# Editing a nanobody against a ribonuclease P protein

The target was the ribonuclease P protein component from Desulfobacterales: MMHPGGERIQKRDKLLKRSKFLYLARYGHSVHNRYFVVAYCSNRFGRPRLGVTVTRKIGGAVVRNRLKRIVREYFRRHRHQIGESRDINVIAKKAAANVSTGQAFAALEYLFGKIREHTD

The starting binder was a nanobody: EVQLVESGGGLVQAGGSLRLSCAASGFTIDDSFMYWYRQAPGKEREWVAAIYLDDIIDYADSVKGRFTISRDNSKNTVYLQMNSLKPEDTAVYYCNVKDFSGSPYPRNYWGQGTQVTVSS

In silico complex, binder last:
């Protein structure tokens, strides 16, 4: 009720292997800003699937888990606006270590806007 | 304006080495995915190597162990160190970026390429 239009992330909505990041980065596309990179490619499932990458260079476990929660919350709230049939990995940059939830959401919204403008 | 300028190509005997450089301008490479591709005469352009965030690196099987990708963020330059060169490595080598921070939308940027010729 607190998140209209948002649904919990289910197992089928997750990218399960780190190898998906390398595949997306090698064969797919990416969009970049100060806080995040979003790597993506088409899939055959009719819905977006999300992976989140936060390396140990970003910070300790508390920082990394906070960033993952922020990205997953954004996805939950906005999945139907992200576009259909895409596998997506959101990679946090070092600048995101202390990002507020509001700043993170704005940065993600900007990046998904760039994806929607990409017609290649 | 975005430019990628490759240099360092030339003629070398099999078993020799060359170091390619890709000087980037119009964006900063430090948080971008940077790629090397090559194209031999009459063949499709093929991926060779990539350097991602946190210096995560990926190579095509045909060059693994012989080529090393790196970057110097202070010079905004990507390198490809090519050792143990074979005649099969003869190609035009291209530097590539697909998106970067500050771009309004993603698109491929390519350099003009640098010729590498490996004689037997």
């Amino acid at each position: 009720m607190m998140h209209p239009g948002g649904e919990r992330i289910q197992k089928r909505d997750k990218l399960l292997k780190r190898s998906k990041f390398l595949y997306l980065a090698r064969y797919g596309h990416s969009v970049h800003n100060r806080y995040f990179v979003v790597a993506y490619c088409s899939n055959r499932f009719g819905r977006p699937r999300l992976g989140v990458t936060v390396t140990r260079k970003i910070g300790g476990a508390v920082v990394r888990n906070r960033l993952k929660r922020i990205v997953r919350e954004y996805f939950r709230r906005h999945r139907h606006q992200i576009g259909e049939s895409r596998d997506i990995n959101v990679i946090a940059k070092k600048a995101a270590a202390n990002v507020s939830t509001g700043q993170a959401f704005a940065a993600l919204e900007y990046l998904f806007g760039k994806i929607r403008e990409h017609t290649d | 304006e975005v430019q990628l300028v490759e240099s360092g190509g030339g003629l070398v005997q099999a078993g020799g080495s060359l170091r390619l450089s890709c000087a980037a301008s119009g964006f900063t490479i430090d948080d971008s995915f940077m790629y090397w591709y090559r194209q031999a005469p009459g063949k499709e352009r093929e991926w060779v190597a990539a350097i991602y965030l946190d210096d995560i690196i990926d190579y095509a099987d045909s060059v693994k162990g012989r080529f090393t990708i790196s970057r110097d963020n202070s010079k905004n330059t990507v390198y490809l160190q090519m050792n143990s060169l074979k005649p099969e490595d003869t190609a035009v080598y291209y530097c590539n970026v697909k998106d970067f921070s500050g771009s309004p939308y993603p698109r491929n940027y390519w350099g003009q390429g640098t010729q590498v010729t490996v004689s037997s």

Residues are numbered sequentially along each chain, not by an antibody scheme. All structures and binding outcomes were computed, not measured.

The target site combined a hydrophobic patch (F21, L22, A25, V37, I91), a strand carrying S30 and H32, and several basic residues (R26, K57, K93, K114). The nanobody met it with all three binding loops, CDR1, CDR2 and CDR3, and with framework residue W47.

## Y to W at position 35

Binder Y35, in CDR1, hydrogen-bonded to the backbone of target A25. With tryptophan there, interaction with the target was predicted to be favoured, and this became the working design.

W35 lay against target R26, and the pose shifted. Binder I57, D58 and F100 gained contacts with target R18, L22 and S30 respectively, while binder D31 lost its hydrogen bonds and salt bridge. A broad aromatic ring suits arginine, though the repositioning may have mattered as much.

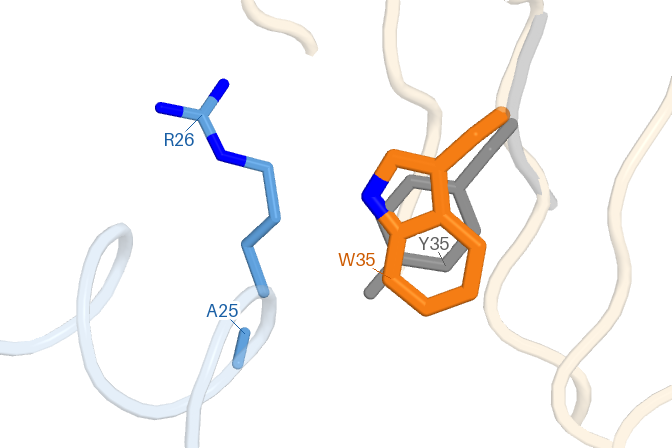
Y to W at position 35 near target A25 and R26, with the old side chain gray (overlaid on the new pose), the new one orange and target residues blue. In every panel, a dashed line is a polar contact in that particular model; some don't hold up in repeat predictions, and the text doesn't count them.

## I to A at position 56

In CDR2, I56 rested against target F21 and T55. Relative to the working design, alanine greatly weakened the predicted association.

A56 made no lasting contact, and binder Y52 lost target F21. The isoleucine's bulk probably helped seat CDR2 on the hydrophobic patch.

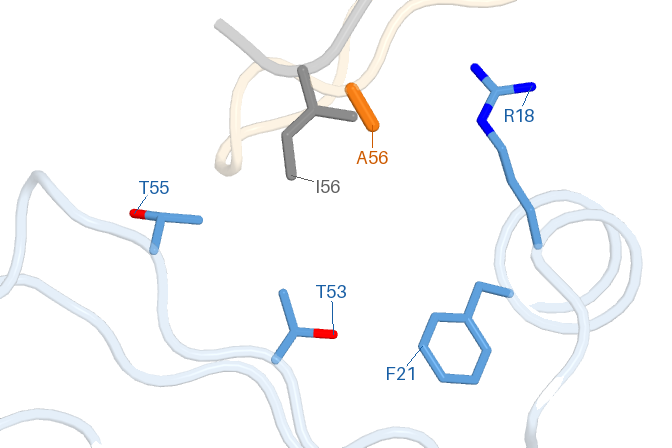
I to A at position 56, with target R18, F21, T53 and T55.

## S to R at position 103 and P to A at position 106

In CDR3, S103 hydrogen-bonded to the backbone of target H32, and P106 lay against target S30 and H32. The double variant was predicted to bind worse.

R103 bonded to target H32 through its own backbone, and A106 paired backbones with target S30, while binder D31 lost target K93. This design alone could not separate the edits.

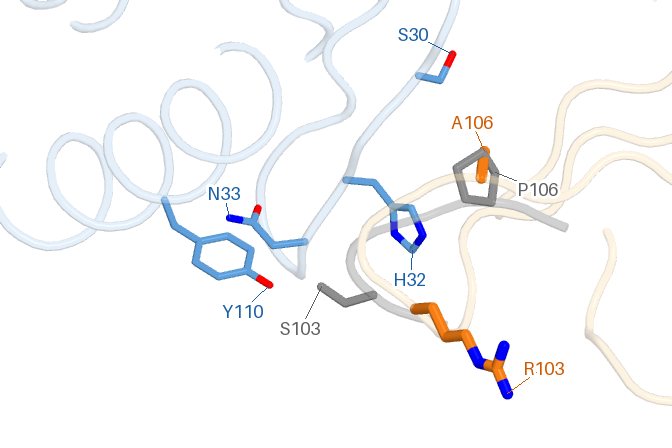
S to R at position 103 and P to A at position 106, with target S30, H32, N33 and Y110.

## S to R at position 103

Here only binder S103, with its bond to target H32, was replaced. If arginine alone was introduced, binding was expected to weaken.

R103 touched target N33 but lacked the serine's hydrogen bond, apparently a poor exchange in this version of the loop.

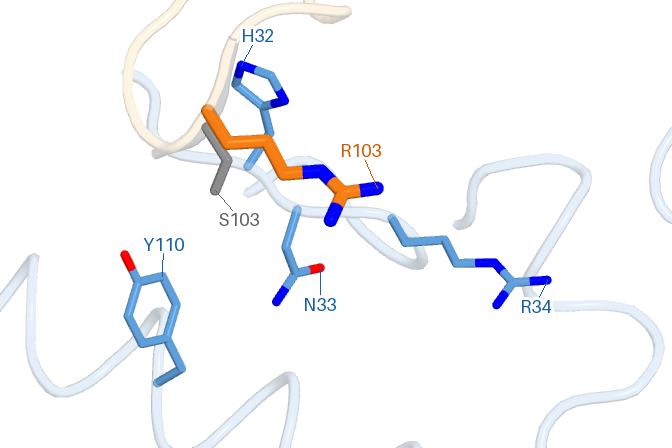
S to R at position 103, with target H32, N33, R34 and Y110.

## S to L at position 103

Binding was next evaluated for leucine in place of the same hydrogen-bonding serine. It hurt predicted binding severely.

L103 leaned on target H32 and N33, and binder D31 lost target K93. Leucine's side chain cannot hydrogen-bond, which may make it a poor match for these polar neighbours.

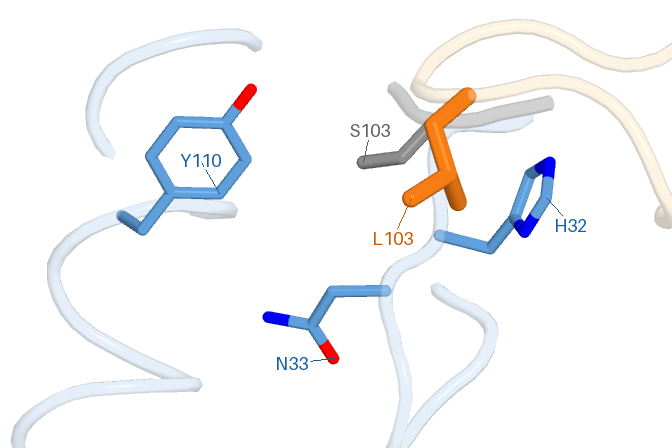
S to L at position 103, with target H32, N33 and Y110.

## P to A at position 106

Binder P106, which sat against target S30 and H32, was now changed by itself. With alanine there, recognition of the target was predicted to deteriorate.

A106 only grazed those residues. The proline ring likely supplied both contact surface and loop stiffness.

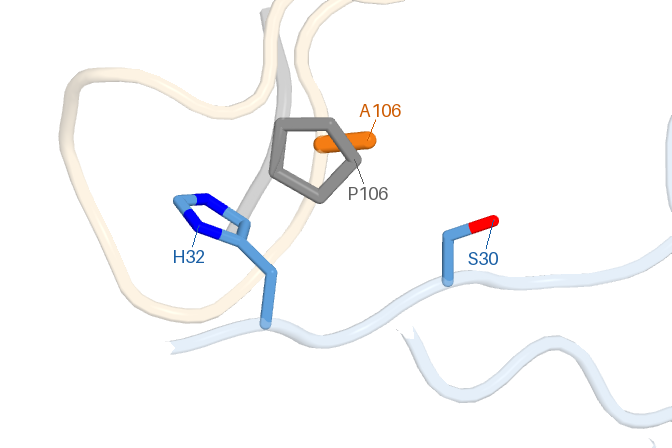
P to A at position 106, with target S30 and H32.

## P to K at position 104

Binder P104 shared a backbone hydrogen bond with target H32 and nestled against target Y110 and K114. Under the lysine variant, the modelled interaction was strongly disfavoured.

K104 kept only a glancing contact with target H32. A long, flexible side chain may have disturbed a compact turn.

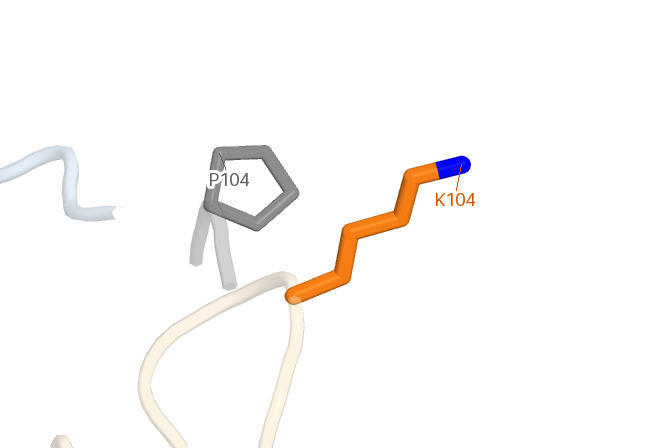
P to K at position 104, with the old binder overlaid on the new pose and no target residue near enough to draw.

## L to F at position 53

In CDR2, L53 touched target I91. Phenylalanine did not appreciably alter the predicted association, and the working design kept leucine.

F53 also met target I91, suggesting that a ring could do the same hydrophobic job.

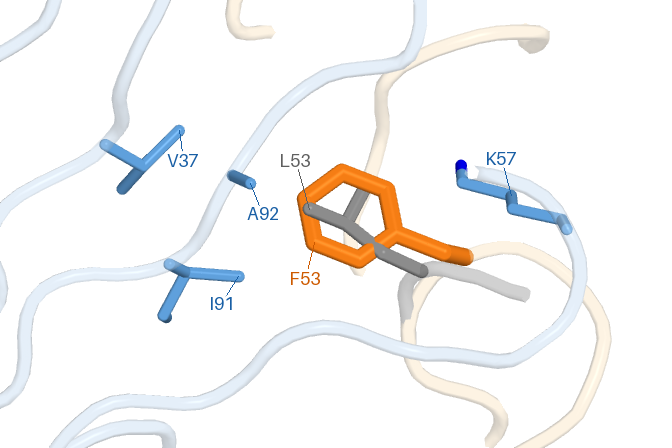
L to F at position 53, with target V37, K57, I91 and A92.

## L to I at position 53

The same leucine, beside target I91, was exchanged for its isomer. The isoleucine variant was predicted to bind far worse.

I53 still reached target I91, but binder Y52, D54 and P104 lost target F21, K57 and K114 respectively, while other contacts formed. Unlike leucine and phenylalanine, isoleucine branches next to the backbone, which may have strained the loop.

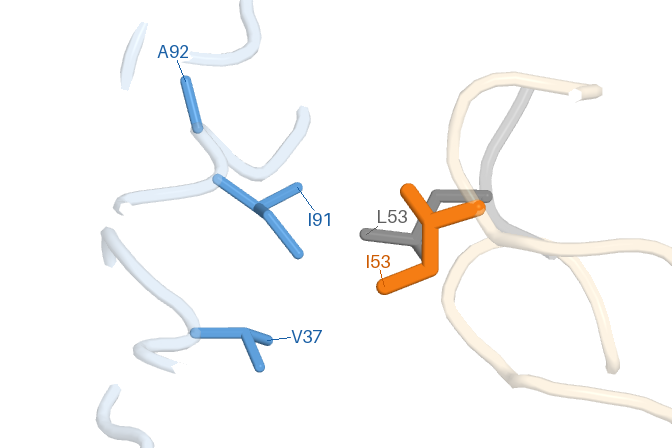
L to I at position 53, with target V37, I91 and A92.

## S to R at position 103 and P to G at position 104

Binder S103 and P104 both bonded to the backbone of target H32, and the proline also touched target Y110 and K114. With both edits introduced, binding was expected to improve, and the pair entered the working design.

R103 lay against target N33 and Y110. G104 kept the backbone bond to target H32 and added one to Y110. Because arginine alone had been unfavourable, glycine probably let the loop settle differently, though it was never tried without the arginine.

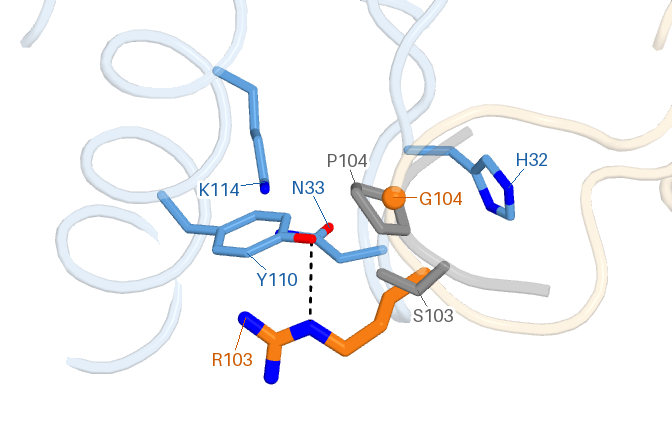
S to R at position 103 and P to G at position 104, with target H32, N33, Y110 and K114.

## G to E at position 104

Binder G104 held target H32 and Y110 through its backbone. Binding was evaluated for glutamate, which hurt it badly in the prediction.

E104 hydrogen-bonded to both residues and formed a salt bridge with target K114, yet binder R103 lost target N33 and Y110. Attractive local contacts may have come at the expense of loop shape.

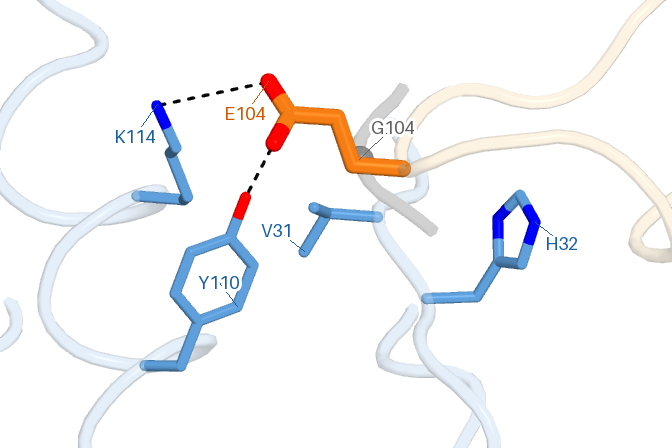
G to E at position 104, with target V31, H32, Y110 and K114.

## D to Y at position 54

In CDR2, D54 hydrogen-bonded to target T55 and touched K57. Should tyrosine replace it, the prediction ran, recognition would improve. The edit was carried forward.

Y54 spread across target K57, I58, K93 and K94 and hydrogen-bonded to the K94 backbone, although binder K98 lost a bond to target G28. Lysines have long hydrocarbon stems, which plausibly joined the isoleucine in cradling the ring.

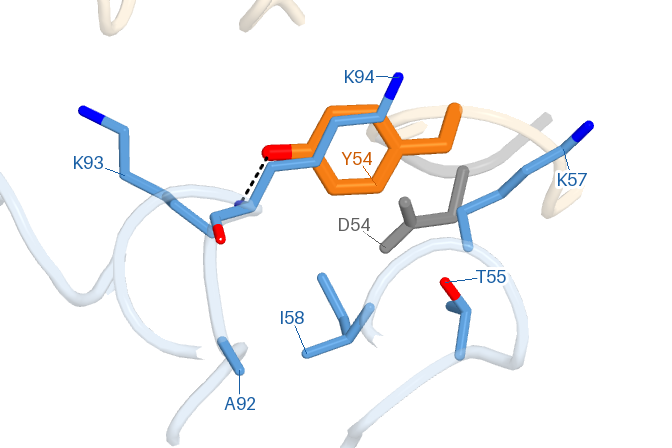
D to Y at position 54, with target T55, K57, I58, K93 and K94.

## D to E at position 55

Neighbouring binder residue D55 rested on target K57. With glutamate, interaction was predicted to be heavily disfavoured.

E55 touched target T55 instead, and binder W35 lost target R26. The charge was unchanged, so the extra length presumably fitted poorly in this design.

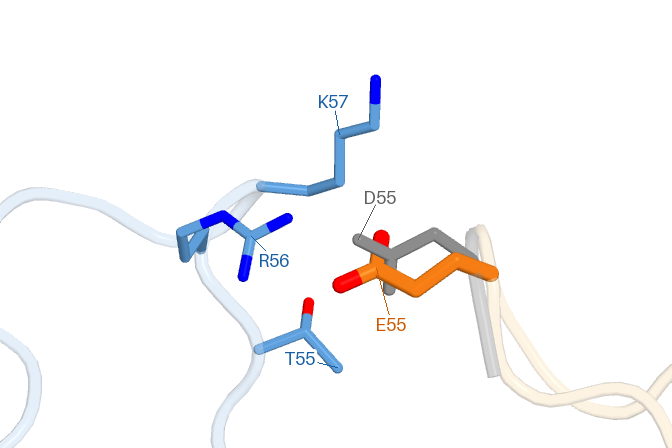
D to E at position 55, with target T55, R56 and K57.

## S to D at position 32

Binder S32, in CDR1, had no consistent target contact. Relative to the working design, aspartate sharply weakened the computed association.

The binder could not be placed reliably, so contacts offered no explanation. The added charge may have disrupted CDR1 itself.

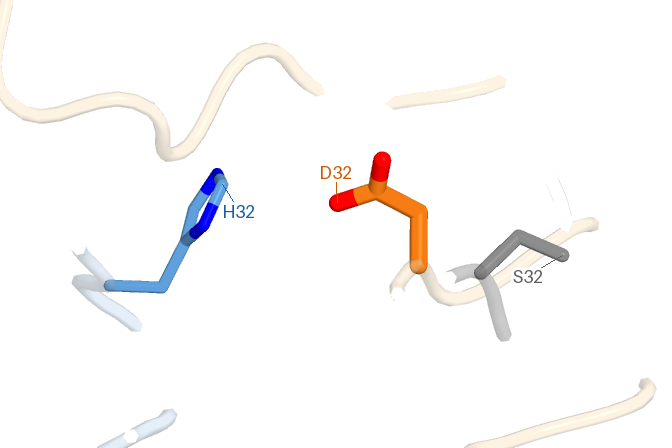
S to D at binder position 32, with target H32.

## G to R at position 104

Binder G104 still paired backbones with target H32. The arginine variant was predicted to bind much worse.

R104 kept that bond and engaged target Y110, but binder R103 lost target N33 and binder P106 lost target H32. Long side chains of either charge had now fared badly here, pointing to size or backbone geometry.

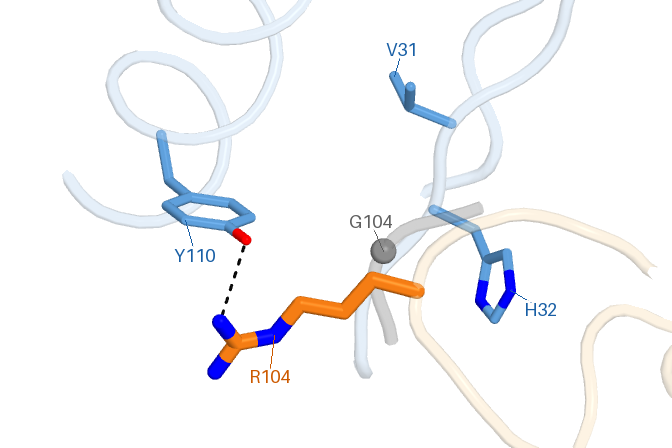
G to R at position 104, with target V31, H32 and Y110.

## D to E at positions 31 and 55

Binder D31 touched target K93, and binder D55 touched target K57. If both were lengthened to glutamate, binding was expected to stay about the same. Neither edit was kept.

E31 formed a salt bridge with target K93, and binder D30 gained one with K94. E55 reached target T55, K57 and the R56 backbone. Since E55 alone had been very costly, E31 appeared to compensate.

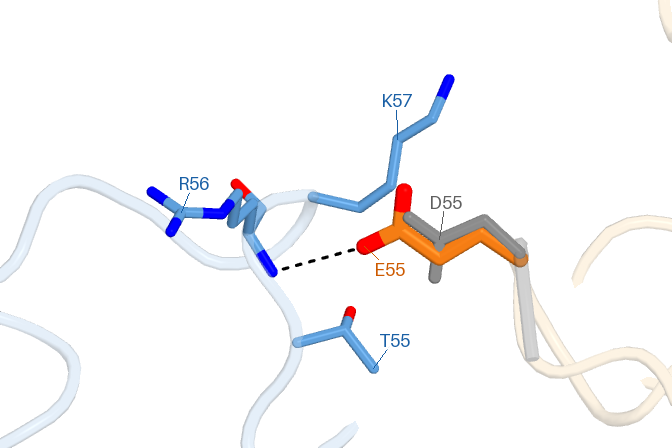
D to E at position 55, with target T55, R56 and K57.

## I to N at position 56 and D to W at position 58

Binder I56 contacted target F21 and T55, while binder D58 contacted target L22. Evaluated together, these CDR2 edits greatly hurt modelled binding.

The pose shifted, N56 only skimmed the target, and W58 met target F21. Binder Y52 lost target F21 and L22. Losing hydrophobic bulk at position 56 would fit the alanine result, but either edit could have been responsible.

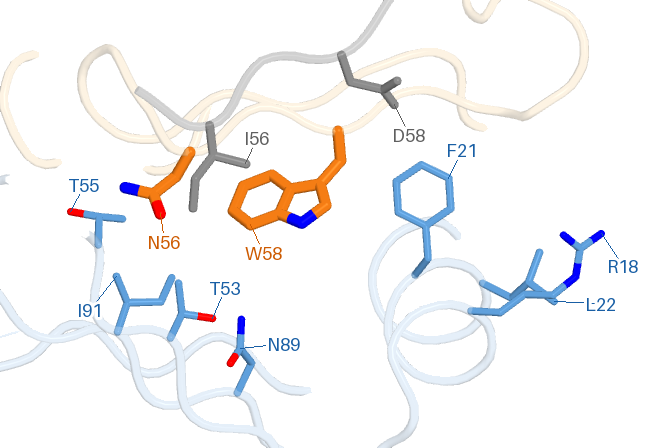
I to N at position 56 and D to W at position 58, with target residues including F21, L22, T55 and I91.

## G to L at position 102

In CDR3, the backbone of G102 hydrogen-bonded to target H32. With leucine there, recognition was predicted to deteriorate drastically.

No dependable pose emerged, leaving the cause uncertain. The loop may need glycine's small size or flexibility.

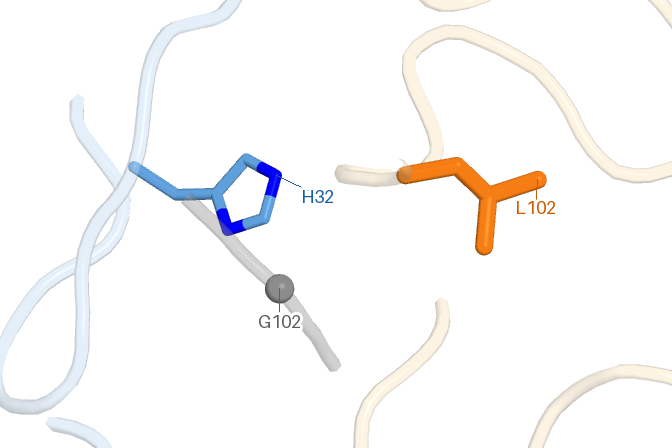
G to L at position 102, overlaid on the earlier pose beside target H32.

## Y to A at position 105

Binder Y105 only brushed target S30, H32 and K114. Under the alanine variant, the computed interaction was strongly disfavoured.

A105 had no stable contact, and binder F100 and R103 lost contacts with target K93 and N33 respectively. The tyrosine may have braced CDR3 from within.

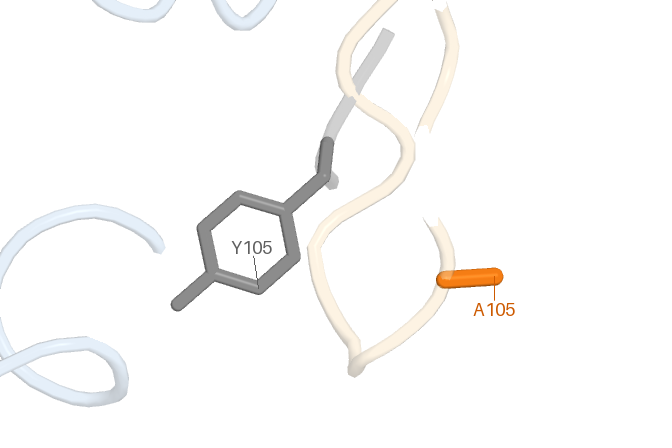
Y to A at position 105, with the old binder overlaid on the new pose and no target residue near enough to draw.

## The final design

The best design, predicted to bind far better than the start, carried Y to W at position 35, D to Y at position 54, S to R at position 103 and P to G at position 104.

Its sequence was: EVQLVESGGGLVQAGGSLRLSCAASGFTIDDSFMWWYRQAPGKEREWVAAIYLYDIIDYADSVKGRFTISRDNSKNTVYLQMNSLKPEDTAVYYCNVKDFSGRGYPRNYWGQGTQVTVSS

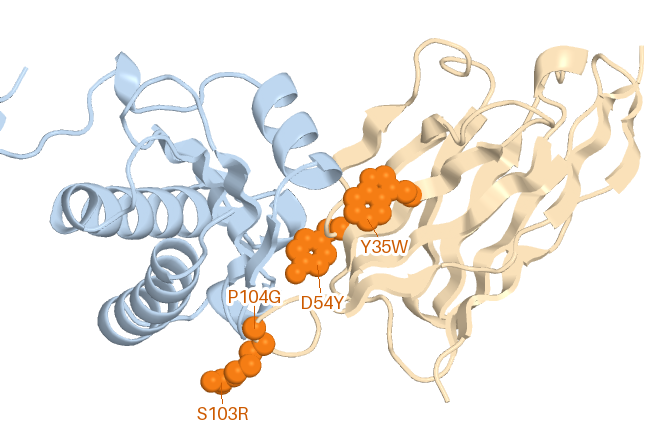
The final complex, with the target pale blue, the binder pale orange and the changed side chains as orange spheres.

## What this target wants from a binder

The predictions favoured aromatic rings against the target's basic residues: tryptophan at binder position 35 beside R26, and tyrosine at 54 among K57, I58, K93 and K94. Binder F33 and Y52 covered the hydrophobic patch, where the predictions also favoured isoleucine at 56 and leucine or phenylalanine at 53.

Around target H32, they favoured backbone hydrogen bonds from CDR3, with glycine at 102 and 104, tyrosine at 105 and proline at 106. Arginine at 103 was favoured only alongside G104.

On the binder, the predictions argued against long side chains at 104, leucine at 102 or 103, isoleucine at 53, a trimmed side chain at 56, and E55 without E31. They also urged caution with residues that seem idle: binder S32 and Y105 made little or no target contact, yet the edit tried at each was very costly.